# Substitutions in an antibody Fv against an ArnR1-like winged helix domain

The target was an ArnR1-like winged helix-turn-helix domain-containing protein, possibly just one domain of it. The site was helical, formed mainly by a stretch near the N-terminus and another near the C-terminus.

Target sequence: MPRRTSIDLYAETLQVLRAKGGAERITKLSYGVGVPVDRLKTLLQRLAKAGLIRVEEKEEGTLYILTPRGVEFLKAYWKMKSFLSTLEEQ

Starting Fv: VH: QVQLVQSGAEVKKPGSSVKVSCRASGGTSDNYIISWVRQAPGQGLEWMGGIFPGIDEAHYAQKFQGRVTITADASTSTAYMELSSLRSEDTAVYYCARTEIPIGAESINWGGELDYWGQGTLVTVSS VL: AIRMTQSPSSVSASVGDRVTITCRASQSIGTRLAWYQQKPGKAPKLLIYSASTLQSGVPSRFSGSGSGTDFTLTISSLQPEDFATYYCQQYSSTPSTFGPGTKVDIK

Co-folded model of the target and the binder:
């Protein structure tokens, strides 16, 4: 398997969020994405800055929430992979 | 566990159309392709096409291009296959079946290995 | 489209026999090959994918091998529930295509 690119990691994080009903806490996200919490925090900060997720501070802890723009990112990710399928068919 | 449940058997006249549904349930991922595969009585398996509901994109075997339409309704987790201009040789059991696509794949494999199958829908075309 | 062939078209065998089914692709498909078992009136069941990887829940008496154009499904000791038709499938290129099937019957 090729190494996961940064784009693949973003897509996987957003996909795990979507599969969890659109919102999740960092420990379960870390398990689902397969990235240590410290590294995942950096990735989540980038996603939040880009508007692909939003962050809610709650009494029970931090909640990470998939946004409509994050859903658009996932569709674009898979659409690009679709074009690659066409190019690889010889 | 993943389940694919199809609509019931149909009897159709030549020249008409049939629309078969396939409802997916029980999965933990929505990154999959629903393929349609048919089997005429006593014959082998024939891949007709598939849809990736996540991007609402369908691909077809050239033999069926123009007669088959594959669609999906993400709100109900249901895929549909419609075959038009039916002929007696279209009499077959029509299966839906699933391929999971992992994040990080270099491309989408529209006709991958089919890990879960519906129960099949018999479509009989006779006058 | 990639043509798939299977050999033999049918085989009669007894419980306990070793059964070997071959599948050949018209061009190289790497290891992108699956094997299915189908019993009368039932949907096919995935046995093996990636040429040699056993699907979860499938008995270890089933094994697959090969790469490129030539592939083999082996049942090491045939059981009564193994009498069925077996299909190979290539998924290297669209359209995905199946072999014509091999029927395994009671001798």
């Amino acid at each position: 398997m090729p190494r996961r690119t940064s784009i693949d990691l973003y897509a996987e994080t957003l996909q795990v969020l979507r599969a969890k009903g659109g919102a999740e806490r960092i420990t379960k996200l870390s398990y689902g994405v397969g990235v240590p919490v410290d590294r995942l925090k950096t990735l989540l900060q980038r996603l939040a800055k880009a508007g692909l997720i939003r962050v809610e501070e709650k009494e029970e802890g931090t909640l990470y929430i998939l946004t409509p723009r994050g859903v658009e990112f996932l569709k674009a990710y898979w659409k690009m992979k679709s074009f690659l399928s066409t190019l690889e068919e010889q | 566990q993943v389940q694919l449940v199809q609509s019931g058997a149909e009897v159709k006249k030549p020249g008409s159309s049939v629309k078969v549904s396939c409802r997916a349930s029980g999965g933990t991922s929505d990154n999959y392709i629903i393929s349609w595969v048919r089997q005429a009585p006593g014959q082998g398996l024939e891949w007709m096409g598939g849809i990736f509901p996540g991007i609402d994109e369908a691909h077809y075997a050239q033999k069926f291009q123009g007669r088959v339409t594959i669609t999906a309704d993400a709100s109900t987790s249901t895929a549909y296959m419609e075959l038009s201009s039916l002929r007696s040789e279209d009499t077959a059991v029509y299966y839906c079946a699933r391929t999971e696509i992992p994040i990080g794949a270099e491309s989408i494999n529209w006709g991958g290995e089919l890990d879960y199958w519906g129960q099949g829908t018999l479509v009989t075309v006779s006058s | 489209a990639i043509r798939m062939t299977q050999s033999p078209s049918s085989v009669s065998a007894s419980v306990g026999d070793r059964v070997t089914i071959t599948c050949r692709a018209s061009q190289s498909i790497g290891t992108r090959l699956a094997w299915y078992q189908q019993k009368p009136g039932k949907a096919p069941k995935l046995l093996i994918y990636s040429a040699s990887t056993l699907q979860s829940g499938v008995p270890s008496r089933f094994s697959g091998s090969g790469s490129g154009t030539d592939f083999t499904l082996t049942i090491s000791s045939l059981q009564p529930e193994d009498f069925a038709t077996y299909y190979c499938q290539q998924y290297s290129s669209t359209p995905s295509t199946f072999g014509p099937g091999t029927k395994v019957d009671i001798k």

Numbering is sequential along each chain rather than following an antibody scheme. All structures and outcomes here come from modelling: they are plausible, but untested by experiment. Each mutant was compared with the parent sequence, meaning the best design up to that point.

## Heavy-chain Asp56Glu

Asp56Glu left the predicted affinity about unchanged. Neither acid made a steady target contact from this CDR-H2 position, so the extra methylene probably had little to act on. The parent sequence stayed.

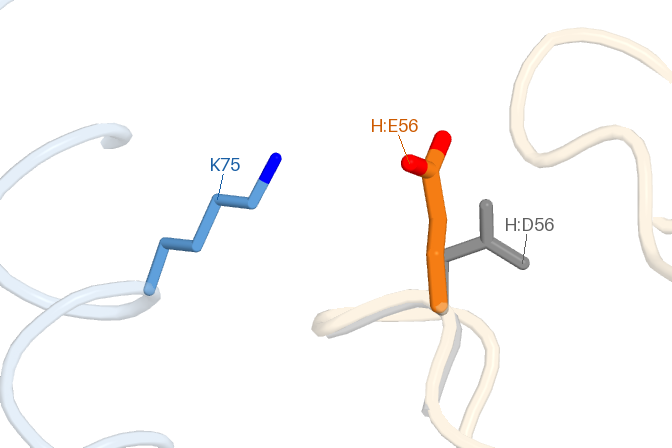
Heavy-chain Asp56Glu with target Lys75; close-ups show old side chains in gray, new ones in orange and target residues in blue. Throughout, dashed lines are the polar contacts of just the one model drawn; only those that persist from model to model count as bonds in the text.

## Heavy-chain Asp30Tyr

Asp30Tyr was predicted to be tolerated, without a gain, and was not kept. In CDR-H1, the aspartate had hydrogen-bonded to target Gln15 and formed a salt bridge with Arg18, whereas tyrosine only grazed Gln15. The contacts did not explain why that loss cost so little.

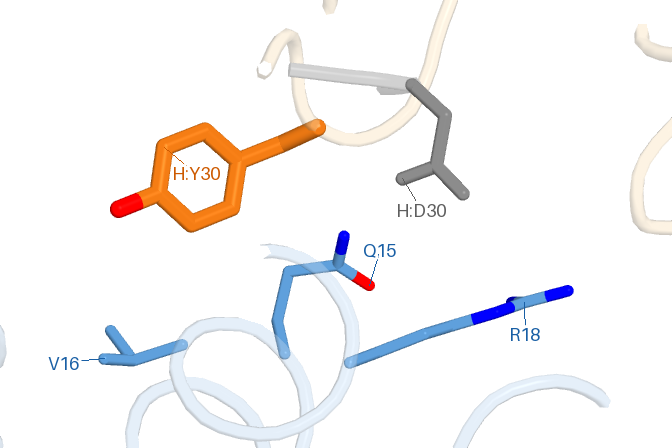
Heavy-chain Asp30Tyr with target Gln15, Val16 and Arg18.

## Heavy-chain Gly104Trp + Ile108Gln

This CDR-H3 mutant ranked lower and was dropped. Gly104 had made a backbone hydrogen bond to target Tyr77, and Ile108 had packed against target Trp78, Lys81 and Ser82, its backbone bonding to Ser85. The mutant could not be placed reliably, so either the added bulk or the lost hydrophobic packing may have been responsible.

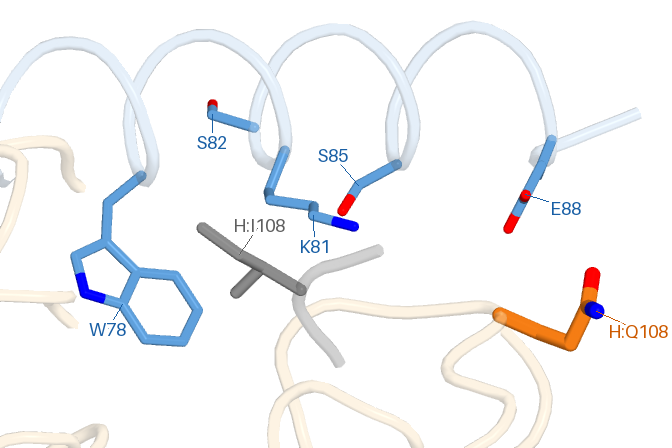
Heavy-chain Ile108Gln, overlaid on the earlier pose, with target Trp78, Lys81, Ser82, Ser85 and Glu88.

## Heavy-chain Gly104Asn + Ser107Arg

With Gly104Asn + Ser107Arg, the modelled interaction got stronger, and the mutant became the parent sequence. Ser107 had contacted target Leu84, Ser85 and Glu88; arginine instead formed a salt bridge with Glu89. Asn104 gave up the bond to target Tyr77, and heavy-chain Ile103 traded target Asp8, Ala11 and Tyr77 for Gln15. A long cation suits the target's acidic C-terminus, though neither substitution was tested alone.

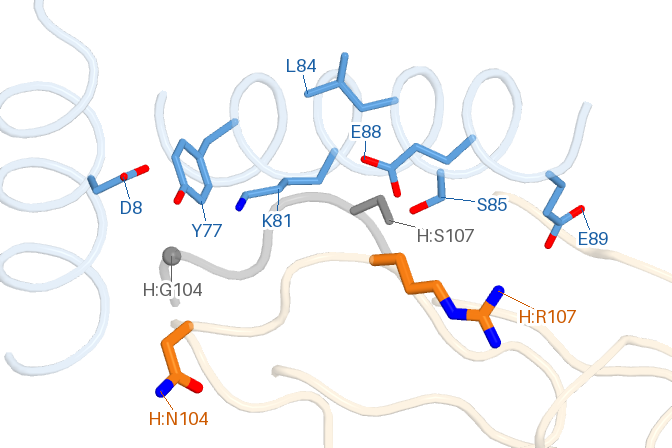
Heavy-chain Ser107Arg + Gly104Asn with target Asp8, Tyr77, Lys81, Leu84, Ser85, Glu88 and Glu89.

## Heavy-chain Gly54Phe

Gly54Phe ranked far higher and was carried forward. Glycine at this CDR-H2 position had only brushed target Lys75, but phenylalanine packed against Arg18, Val71, Leu74, Lys75 and Trp78. The ring probably filled a vacant hydrophobic patch between the helices, bordered by the aliphatic stems of the two basic residues.

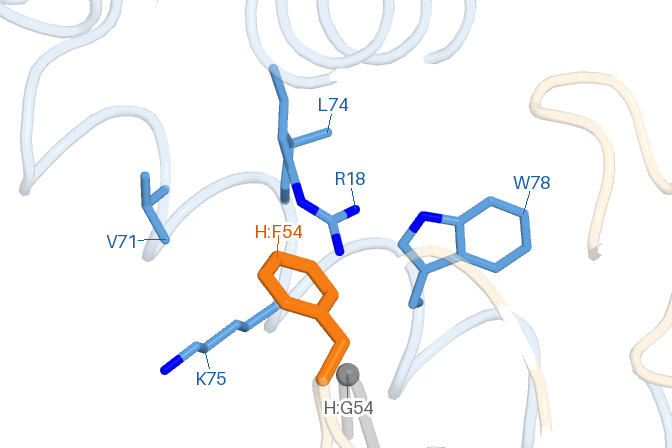
Heavy-chain Gly54Phe with target Arg18, Val71, Leu74, Lys75 and Trp78.

## Heavy-chain Trp110Phe

Predicted affinity was much the same with Trp110Phe, so the parent sequence stood. Both rings made only marginal contact with target Ser82, suggesting that this CDR-H3 position did little direct binding.

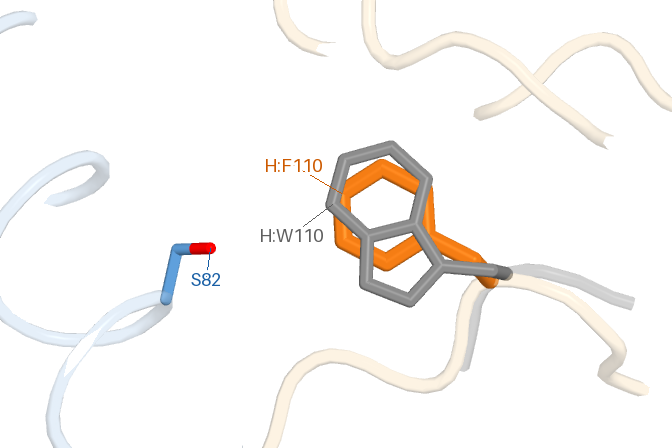
Heavy-chain Trp110Phe with target Ser82.

## Heavy-chain Asn31Lys + Phe54Leu + Ile101Asn + Trp110Leu

These four substitutions were predicted to be very damaging and were discarded. Lys31 lost asparagine's hydrogen bond to target Arg18 and its packing on Trp78. Leu54 reached only target Lys75 and Trp78, Asn101 still packed on Trp78, and Leu110 had no steady contact. Underfilling the hydrophobic patch was one plausible cause among several.

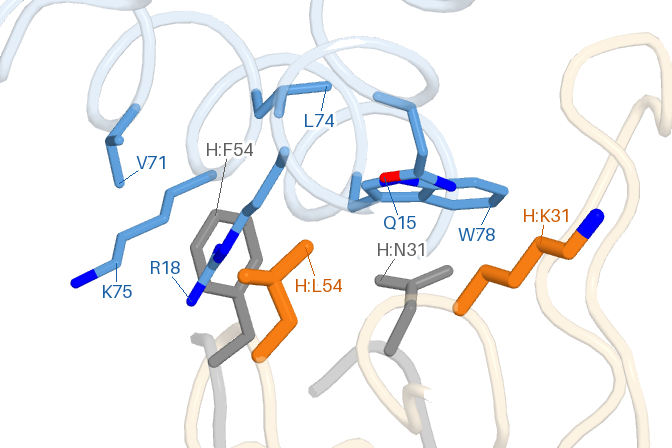
Heavy-chain Phe54Leu + Asn31Lys with target Gln15, Arg18, Val71, Leu74, Lys75 and Trp78.

## Heavy-chain Pro102Gly + Ile103Lys + Trp110Phe + light-chain Pro95Thr

This mutant was expected to be a stronger binder and became the parent sequence. Lys103 kept isoleucine's packing on target Glu12 and Gln15 but exchanged Trp78 for Val16. The other three positions made little or no contact before or after. Elsewhere, light-chain Arg32 gained a salt bridge with target Glu89, and light-chain Ser93 packed on Ser85. Glycine may have let CDR-H3 resettle, and lysine may suit the acidic Glu12, but the credit could not be divided.

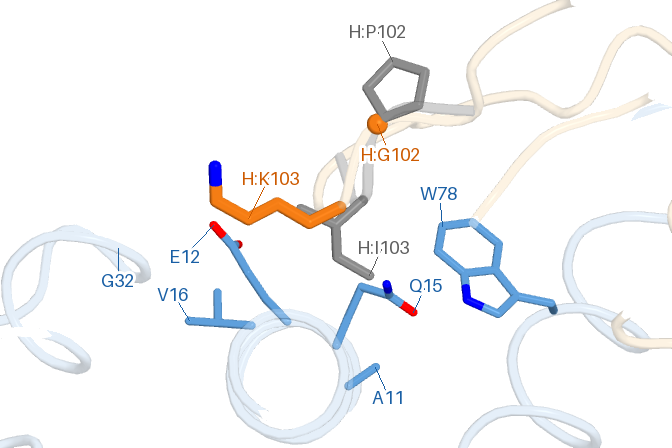
Heavy-chain Ile103Lys + Pro102Gly with target Ala11, Glu12, Gln15, Val16, Gly32 and Trp78.

## Heavy-chain Asp30Gly + Phe110Met

Predicted affinity was far lower for this pair, which was rejected. Gly30 lost aspartate's bonds to target Gln15 and Arg18, Met110 made no steady contact, and light-chain Arg32 lost its bridge to target Glu89. Since tyrosine had been tolerated at position 30 in the starting design, the missing charge may not have been the whole explanation.

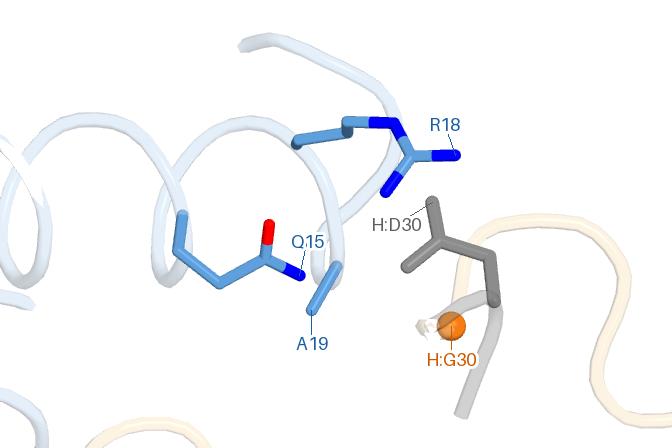
Heavy-chain Asp30Gly with target Gln15, Arg18 and Ala19.

## Heavy-chain Phe54Leu + Gly102Tyr + Arg107Lys + light-chain Ser93Gly

The combination ranked far lower and was not retained. Leu54 again missed target Arg18, Val71 and Leu74, while Tyr102, like glycine, only skimmed Trp78. Lys107 did not reproduce arginine's salt bridge with target Glu89, and light-chain Gly93 lost serine's hydrogen bonds to Thr86 and Glu89. Losses at both ends of the site probably added up.

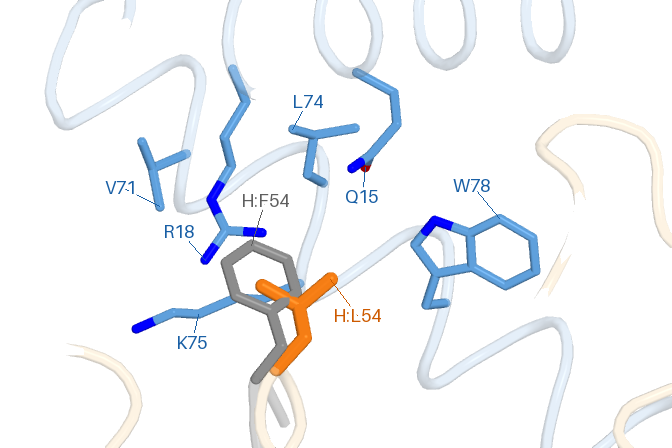
Heavy-chain Phe54Leu with target Gln15, Arg18, Val71, Leu74, Lys75 and Trp78.

## Heavy-chain Asn31Phe + Glu57Tyr + Asn104Lys + light-chain Arg32His

Here the modelled interaction got much weaker, leaving the parent sequence in place. Phe31 packed on target Arg18 instead of hydrogen-bonding to it. Tyr57 lost glutamate's salt bridge with target Lys79, and light-chain His32 lost arginine's with Glu89. Lys104 also brought a positive charge near target Arg4. Poorer charge matching was a likely cause, though no single substitution could be blamed.

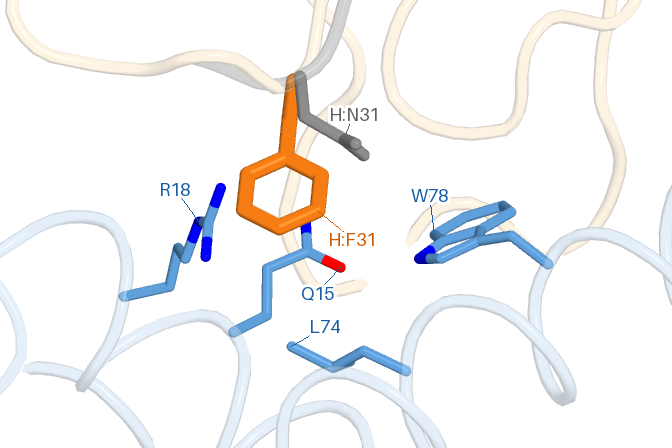
Heavy-chain Asn31Phe with target Gln15, Arg18, Leu74 and Trp78.

## Heavy-chain Asn31Asp

Asn31Asp was expected to be a weaker binder and was set aside. Aspartate turned the hydrogen bond with target Arg18 into a salt bridge and bonded to Gln15. However, heavy-chain Asp30 lost its backbone bond to target Arg18, and heavy-chain Lys103 lost its packing on Gln15 and Val16. Two adjacent acids may have competed for one arginine, so the new bridge did not pay for itself.

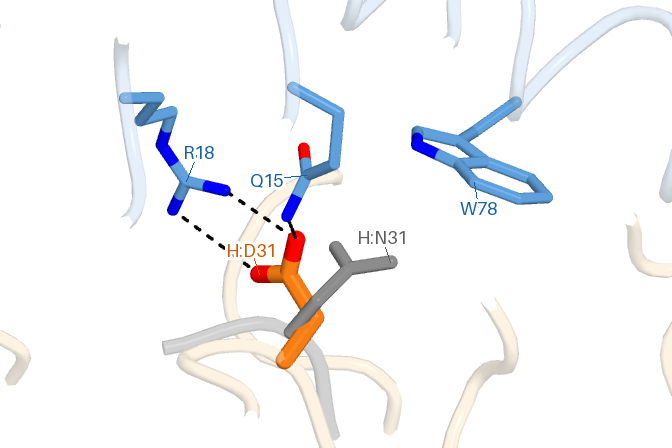
Heavy-chain Asn31Asp with target Gln15, Arg18 and Trp78.

## Heavy-chain Ile55Ser

On its own, Ile55Ser was predicted to be severely damaging, and it was not adopted. Isoleucine in CDR-H2 had packed against target Lys75, Trp78 and Lys79. Serine kept only Trp78, and the pose shifted. A small polar side chain apparently could not cover the nonpolar lysine stems.

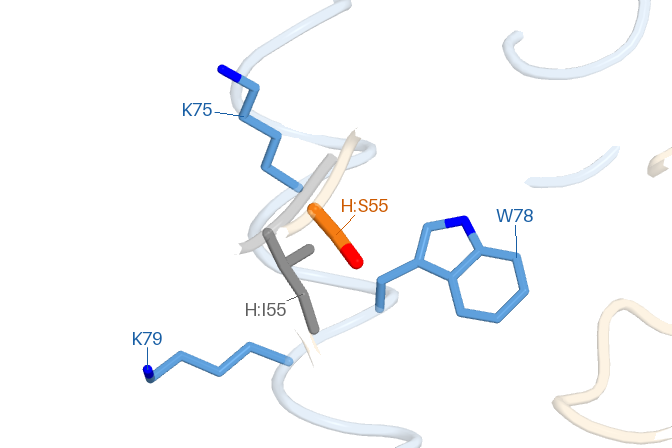
Heavy-chain Ile55Ser with target Lys75, Trp78 and Lys79.

## Heavy-chain Asp30Ser + light-chain Ser93Gln

This mutant ranked below the parent sequence, which remained. Heavy-chain Ser30 lost aspartate's bonds to target Gln15 and Arg18. Light-chain Gln93 packed on target Glu89 without serine's hydrogen bonds, and light-chain Arg32 lost its salt bridge. New bonds from light-chain Thr94 to target Glu89 evidently did not compensate.

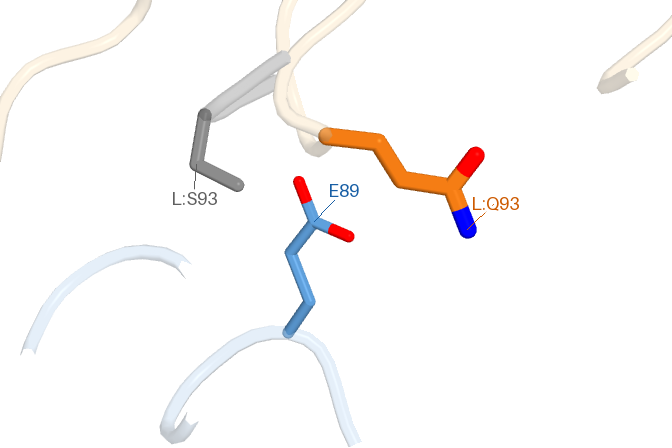
Light-chain Ser93Gln with target Glu89, the old binder overlaid on the new pose.

## Heavy-chain Phe54Gln

Phe54Gln gave a far lower predicted affinity and was discarded. Glutamine hydrogen-bonded to target Arg18 but gave up the ring's packing on Val71, Leu74, Lys75 and Trp78. This single substitution suggested that nonpolar coverage mattered more here than an added polar bond.

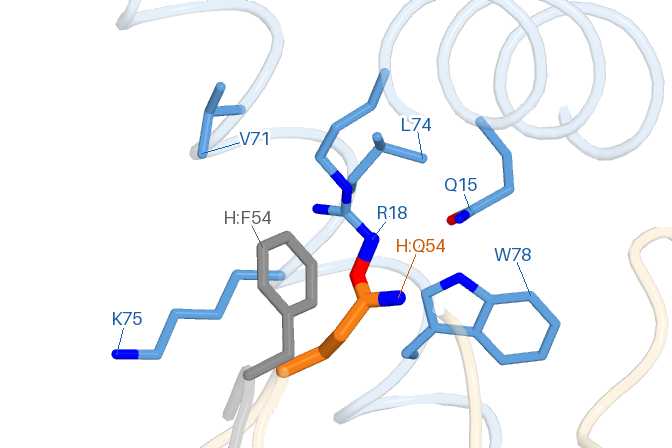
Heavy-chain Phe54Gln with target Gln15, Arg18, Val71, Leu74, Lys75 and Trp78.

## Heavy-chain Phe54Trp + Ile108Met

The double mutant was expected to be a much weaker binder and was not kept. Trp54 contacted the same target residues as phenylalanine, but the pose shifted. Met108 left target Ser82 and Ser85 for Ala11, Glu12, Gln15 and Tyr77, while heavy-chain Lys103 lost target Glu12 and Gln15. Either the larger ring or the longer, unbranched methionine could have upset the fit.

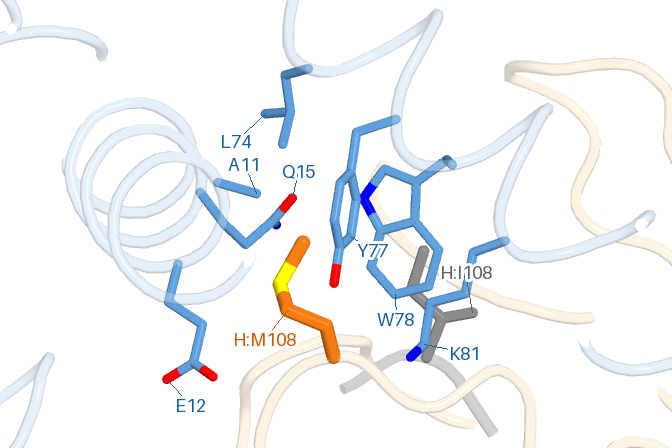
Heavy-chain Ile108Met with target Ala11, Glu12, Gln15, Leu74, Tyr77, Trp78 and Lys81, the old binder overlaid on the new pose.

## The final design and what the target wants

The best design carried heavy-chain Gly54Phe + Pro102Gly + Ile103Lys + Gly104Asn + Ser107Arg + Trp110Phe and light-chain Pro95Thr. It ranked far higher than the start, with a confidently modelled interface.

Final Fv: VH: QVQLVQSGAEVKKPGSSVKVSCRASGGTSDNYIISWVRQAPGQGLEWMGGIFPFIDEAHYAQKFQGRVTITADASTSTAYMELSSLRSEDTAVYYCARTEIGKNAERINFGGELDYWGQGTLVTVSS VL: AIRMTQSPSSVSASVGDRVTITCRASQSIGTRLAWYQQKPGKAPKLLIYSASTLQSGVPSRFSGSGSGTDFTLTISSLQPEDFATYYCQQYSSTTSTFGPGTKVDIK

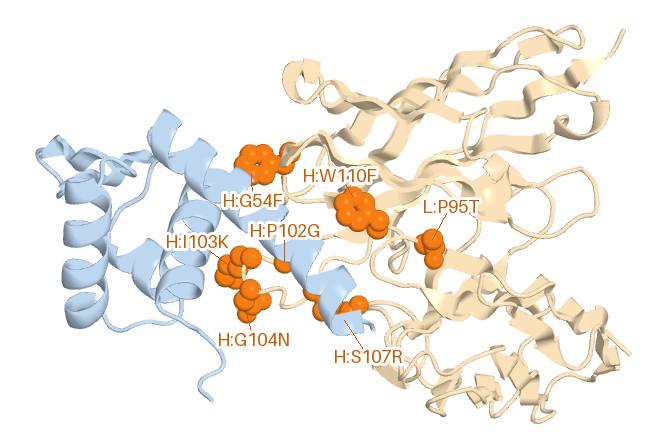
The final complex, with the target pale blue, the binder pale orange and side chains that differ from the start as orange spheres.

The predictions favored a hydrophobic core around target Trp78. The clearest evidence was for heavy-chain Phe54, covering target Val71 and Leu74, and heavy-chain Ile55, against the Lys75 and Lys79 stems. Heavy-chain Phe52, Ile101, Ala105 and Ile108 completed the packing.

Around that core, they favored matched polar partners, although most were changed only in combination. Heavy-chain Asp30 and a neutral Asn31 met target Gln15 and Arg18, heavy-chain Glu57 met target Lys79, and heavy-chain Lys103 lay along target Glu12, Gln15 and Val16. Target Glu89 was held by heavy-chain Arg107, light-chain Arg32 and the small light-chain Ser93.

The predictions argued against small or polar side chains at heavy-chain 54 and 55, and against a second acid beside heavy-chain Asp30. Less certainly, they discouraged replacing heavy-chain Ile108, removing the aromatic ring at heavy-chain 110, or breaking the salt bridges to target Lys79 and Glu89.